The target was a CRM domain-containing protein from Longimonas, possibly represented here by a single domain. Its binding site combined helical surface with loops rich in charged residues.

Target sequence: MADTPSLTSKQRAFLRGASHDLDPVVRIGDSGLTDAVVAAVEEAFNTRELLKVKTLGASPNEVHALSDDLLARLDADESPVHVVQVIGSIMILYRPFPEEPELELP

The binder was a nanobody with this starting sequence: EVQLVESGGGLVQAGDSLRLSCTASGRTLSTDRVAWFRQAPGKEREFVSVIKAYSGRTDYADSVRGRFSISADSAKNTVYLQMNSLKPEDTAVYYCAVVPVGVRSNKFLPSGYDHWGQGTQVTVSS

Here is the predicted structure of the unmutated complex.
């Protein structure tokens, strides 16, 4: 994981706006960040670049820790995973498709 | 709740023009992939045109290329289909459909889209 280019402020704003109407695709419950949860997030990234993960019952500190842990476990070999935003119980994640990104960032 | 409302259909004569509108509530179309499909009686829904409004990228079915033009007005949260040189073969119910930004799916197939309008009838008489 040597170089993960940061998103610019303009790119982050675009991704936040684009995510506004999305429903969470994965929920993290009482069992936390299980192998099944990680696998579900990976499967969701197979068809989309931008997604929400909802945590259930997590404190703000727990949501931030979960986002760090999740990024560490997700496949970033061909494309970096970005946390666009953590807001309340929601993480907004972005992983561009490696050769032909679907989202055209500003 | 997401709702897509098509309008602008009607009865016209061959050679006429018509402009369809697709207006959304409950979502912002400007970063969606938005498409028009049409369905003639007894046939499957077929792809007509698609736009990603943010990038300006468009595509068209071969049968309408050069005659139809898709565009977007983000201020009105509306996508248009300008249909020129209409033929009786263009008679169909026209539907708009959307899929969220960042989703990779087949843009030419109905299964590639998550939300659909109710449709607007276009009838072209000879």

All structures and binding effects below were computed, so they are plausible estimates rather than measurements. Residues are numbered sequentially along each chain, without an antibody scheme.

Initially, the binder's CDR1 loop met target Asp21 and Glu102, while CDR2 reached target Phe14, Glu102 and Glu104. CDR3 lay against target Ala18, Leu22, Arg48, Phe97 and Leu103 and made main-chain hydrogen bonds with target Thr47 and Glu49. This design was the first baseline, and any candidate that improved on the baseline took its place.

The first candidate, glycine 102 to isoleucine in CDR3, gave a large predicted loss. The glycine had hydrogen-bonded to target Glu49, backbone to backbone, whereas the variant could not be placed reliably. A bulky, branched side chain may have been hard to fit where the chains ran so close.

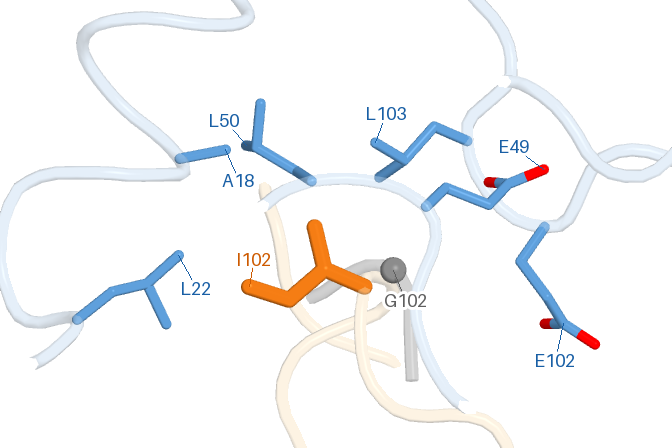
Glycine 102 to isoleucine near target Glu49 and Leu50, with the old residue gray, the new one orange and target residues blue. Dashes in these pictures mark polar contacts in a single prediction; the discussion ignores those that don't recur across predictions.

Combining threonine 28 to isoleucine, valine 103 to serine, leucine 109 to glutamine and serine 111 to glutamate was strongly disfavored by the calculation. Binder Thr28 had made a backbone hydrogen bond to target Asp21, and Val103 had rested on target Arg48; the other two lacked stable contacts. No dependable complex emerged, and no single replacement could be blamed.

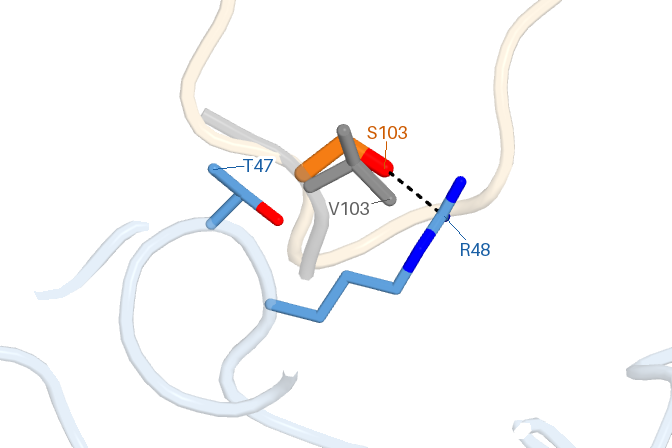
Valine 103 to serine beside target Thr47 and Arg48.

With threonine 31 to tyrosine in CDR1, the nanobody was predicted to bind much better. Threonine had only grazed target Ala18, but tyrosine covered Phe14, Gly17 and Ala18 on the target helix. Small residues leave a helix face open, which probably suited a broad aromatic ring. Binder Lys52 also gained a salt bridge to target Glu104, and binder Ser55 settled against that glutamate. This became the baseline.

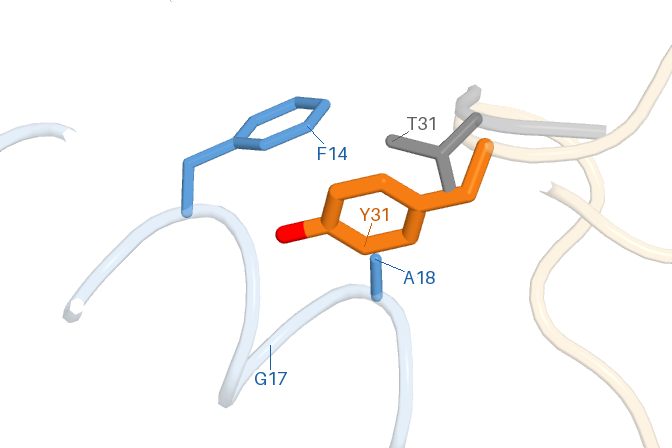
Threonine 31 to tyrosine with target Phe14, Gly17 and Ala18.

Tyrosine 54 to glycine in CDR2 was computed to be very unfavorable. The tyrosine had contacted target Phe14 and Glu104 and hydrogen-bonded to the latter's backbone. Glycine kept none of this, and binder Lys52 and Ser55 lost their Glu104 contacts too.

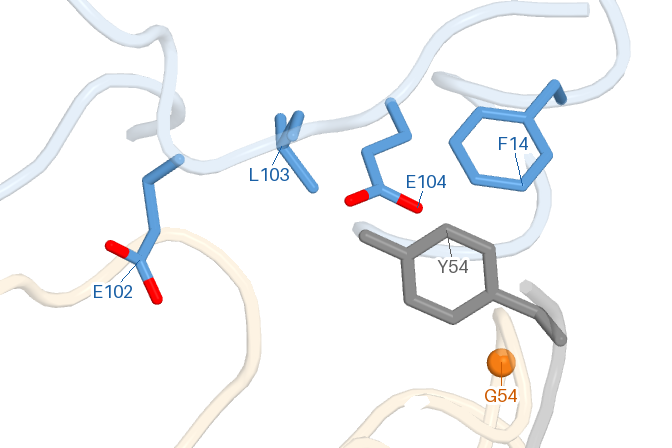
Tyrosine 54 to glycine near target Phe14 and Glu104.

A candidate carrying threonine 28 to glutamine, tyrosine 31 to leucine, glycine 102 to isoleucine and arginine 104 to isoleucine was predicted to bind far worse. Its position on the target was uncertain. Besides removing the ring at 31 and repeating an unfavorable replacement at 102, it gave up Arg104, which had lain on target Phe97 and bonded to the backbones of target Thr47 and Glu100.

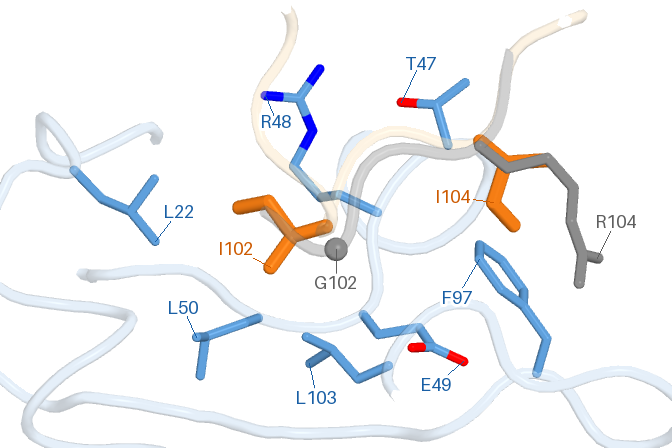
Arginine 104 and glycine 102, each to isoleucine, overlaid on the baseline pose near target Thr47, Glu49 and Phe97.

Arginine 33 to tyrosine, serine 55 to lysine, proline 100 to isoleucine and arginine 104 to tyrosine together produced a large predicted loss. Neutral tyrosine could not reproduce the salt bridge from binder Arg33 to target Glu102, but without a trustworthy structure this remained only one possible cause.

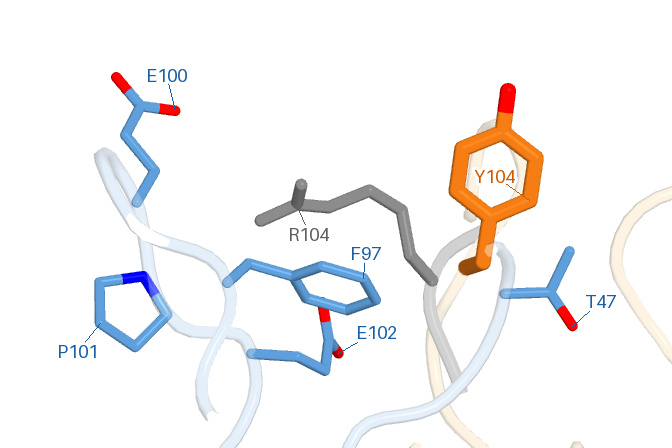
Arginine 104 to tyrosine, superimposed on the baseline pose beside target Thr47 and Phe97.

Tyrosine 31 to aspartate was predicted to be highly deleterious. The calculation found no convincing binding arrangement. A short, charged side chain was presumably a poor substitute for a ring on the nonpolar patch of target Phe14, Gly17 and Ala18.

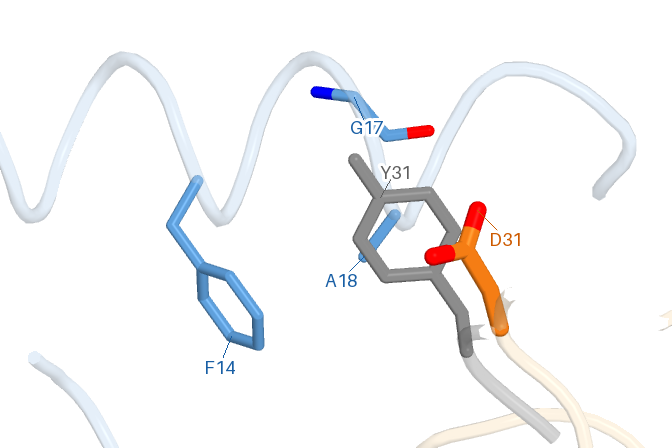
Tyrosine 31 to aspartate with target Phe14, Gly17 and Ala18.

The calculation heavily disfavored the combination of threonine 28 to asparagine, serine 55 to proline, valine 101 to tyrosine and arginine 104 to phenylalanine. Binder Val101 had sat among target Ala18, Leu22 and Leu103, where tyrosine may have been too large. The complex was too uncertain to confirm this, and the other replacements could also have contributed.

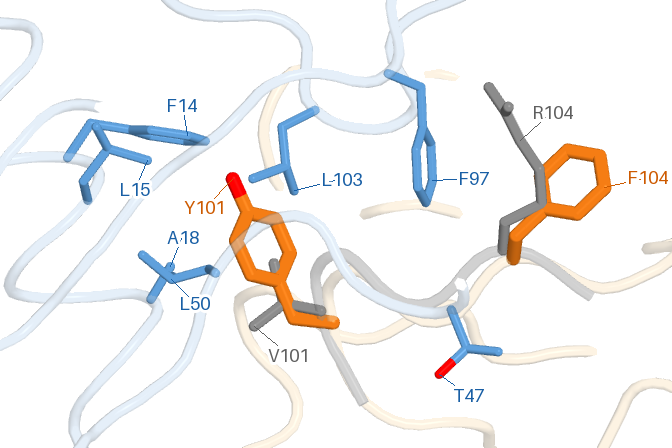
Valine 101 to tyrosine and arginine 104 to phenylalanine near target Ala18, Phe97 and Leu103.

Tyrosine 54 to glycine, valine 101 to proline, valine 103 to isoleucine and phenylalanine 108 to tyrosine jointly gave a predicted gain, and all were carried forward. Gly54 merely brushed target Phe14, Pro101 kept only the contact with target Ala18, Ile103 still lay on target Arg48, and Tyr108 made no lasting contact. These contacts did not explain the gain, although proline may have stiffened CDR3 in a useful shape. A replacement that was unfavorable alone, at position 54, was thus tolerated in different company.

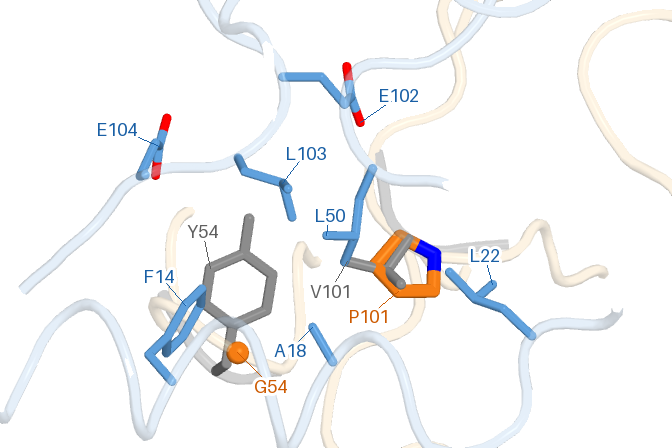
Valine 101 to proline and tyrosine 54 to glycine near target Phe14, Ala18 and Glu104.

Isoleucine 103 to methionine was predicted to be neutral, leaving the baseline unchanged. Either side chain leaned on target Arg48, whose hydrocarbon stem can accept nonpolar partners. A new hydrogen bond from binder Arg104 to the backbone of target Asn46 brought no evident advantage.

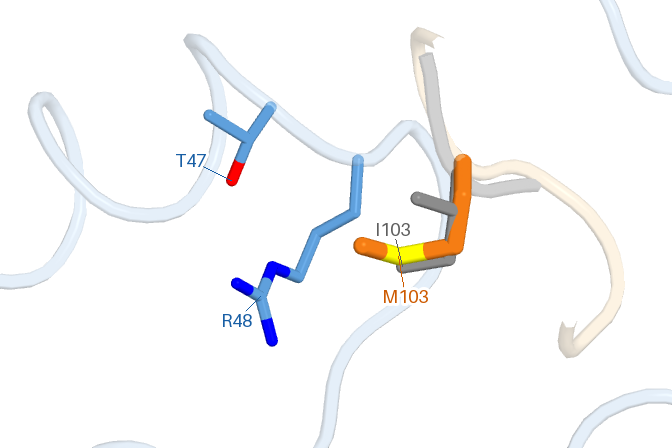
Isoleucine 103 to methionine beside target Thr47 and Arg48.

Arginine 104 to lysine made essentially no computed difference and was not kept. Lysine preserved the main-chain bond to target Thr47 and the packing against target Thr47 and Phe97, suggesting that either long, basic residue could serve.

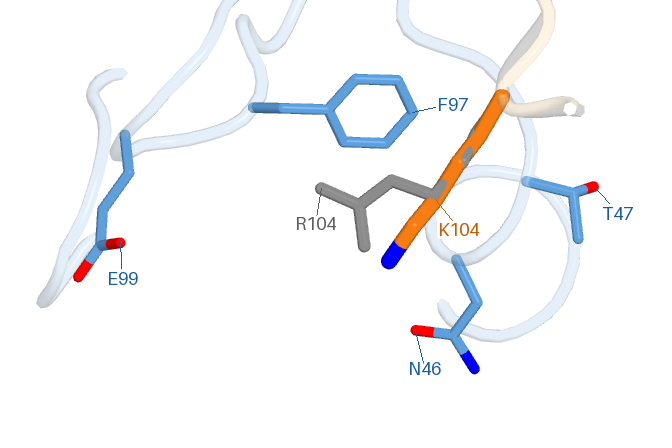
Arginine 104 to lysine near target Thr47 and Phe97.

Returning proline 101 to valine caused a large predicted loss. Valine touched target Leu103 as well as Ala18, yet binder Arg27 lost its contact with target Asp21. This reversal isolated proline as important in the current baseline, perhaps because loop shape mattered more than extra local packing.

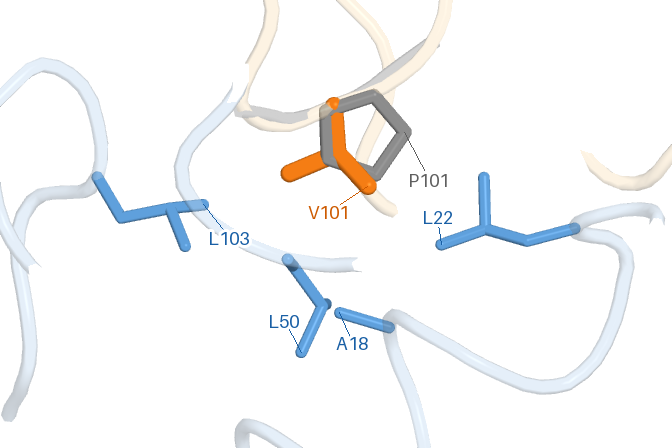
Proline 101 to valine near target Ala18 and Leu103.

Tyrosine 31 to threonine, glycine 54 to phenylalanine, arginine 57 to serine and aspartate 114 to glutamate were computed to be very unfavorable as a set. Thr31 retained only target Ala18, and although Phe54 reached target Phe14, binder positions 55 and 57 let go of target Glu104. Binder Arg27 also left target Asp21. Earlier results made the missing tyrosine a likely contributor.

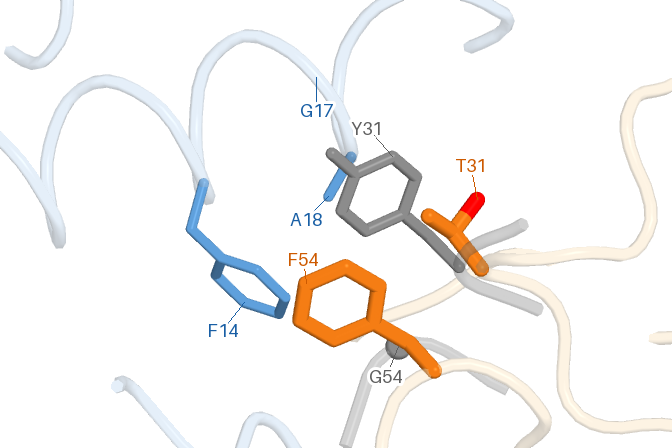
Tyrosine 31 to threonine and glycine 54 to phenylalanine with target Phe14, Gly17 and Ala18.

The candidate with serine 55 to glycine, arginine 57 to lysine, glycine 102 to aspartate and isoleucine 103 to leucine was predicted to bind much worse. Asp102 added a salt bridge to target Arg48 and hydrogen bonds to the backbone of target Glu49 and Leu50, while Lys57 and Leu103 kept their predecessors' partners. However, Gly55 scarcely reached target Glu104, binder Pro101 shifted from target Ala18 to Leu103, and binder Arg27 lost target Asp21.

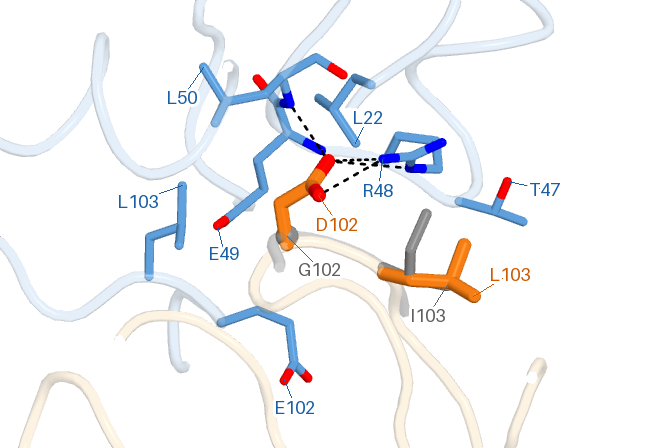
Glycine 102 to aspartate and isoleucine 103 to leucine beside target Arg48, Glu49 and Leu50.

Tyrosine 31 to glutamate was sharply disfavored by the calculation. Glutamate contacted target Phe14 but no longer covered Gly17 or Ala18, and binder Lys52 and Ser55 disengaged from target Glu104. Like aspartate, it seemed ill suited to this nonpolar surface.

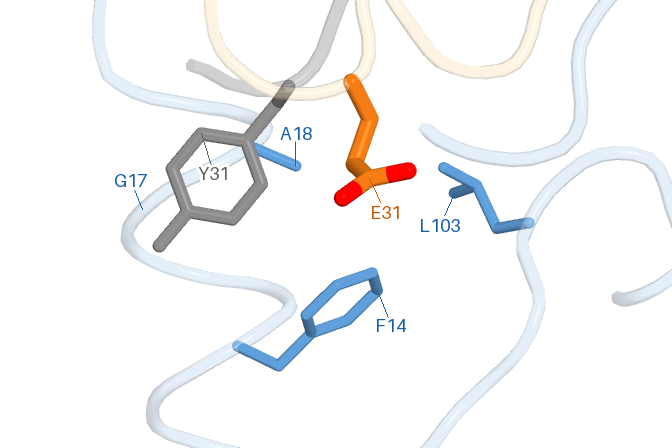
Tyrosine 31 to glutamate with target Phe14, Gly17 and Ala18.

On its own, glycine 102 to aspartate gave a predicted loss. The salt bridge to target Arg48 and the extra hydrogen bonds reappeared, but again binder Pro101 left target Ala18 and binder Arg27 left target Asp21. Accommodating a side chain here probably displaced the loops, at a cost the new bonds did not repay.

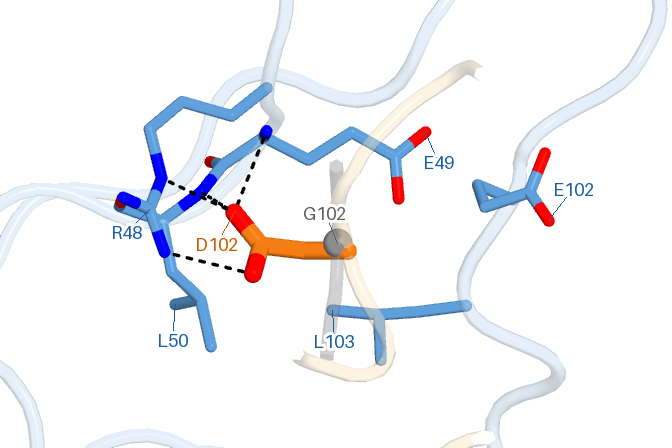
Glycine 102 to aspartate near target Arg48, Glu49 and Leu50.

Arginine 57 to serine in CDR2 was predicted to be beneficial and was adopted. Arginine had packed against target Glu104 and formed a salt bridge with it; serine hardly touched it, while binder Lys52 now packed there. Since Lys52 already paired with that glutamate, the arginine may have been redundant or crowded its neighbor.

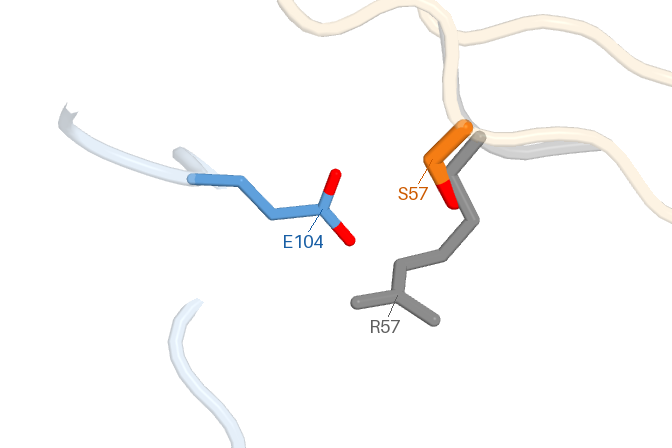
Arginine 57 to serine beside target Glu104.

This candidate was the best overall and was predicted to bind far better than the starting nanobody. It carried Tyr31, Gly54, Ser57, Pro101, Ile103 and Tyr108.

Final sequence: EVQLVESGGGLVQAGDSLRLSCTASGRTLSYDRVAWFRQAPGKEREFVSVIKAGSGSTDYADSVRGRFSISADSAKNTVYLQMNSLKPEDTAVYYCAVVPPGIRSNKYLPSGYDHWGQGTQVTVSS

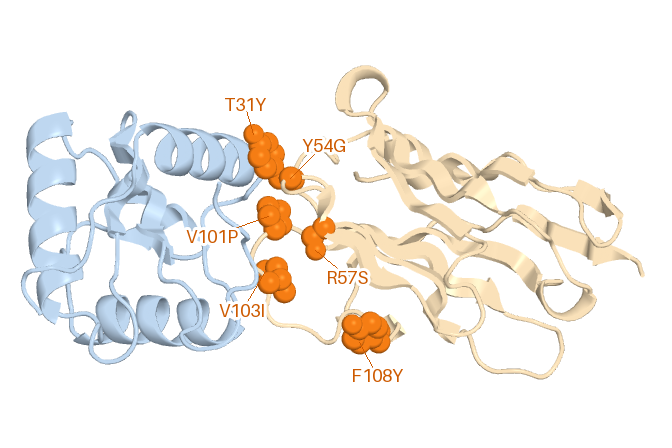
The final complex, with the target pale blue, the binder pale orange and side chains that differ from the start as orange spheres.

The predictions favored a binder with tyrosine at 31 to cover target Phe14, Gly17 and Ala18. In CDR3 they favored proline at 101, glycine at 102 against the backbone of target Glu49, a nonpolar isoleucine or methionine at 103 on target Arg48, and arginine or lysine at 104 beside target Thr47 and Phe97. The favored interface also kept binder Arg27 and Thr28 at target Asp21, and binder Arg33, Lys52 and Ser55 around target Glu102 and Glu104, although none of these positions was tested alone. Serine was preferred to arginine at 57. The calculations argued against acidic or small residues at 31, against isoleucine or aspartate at 102, and against glycine at 54 without proline at 101.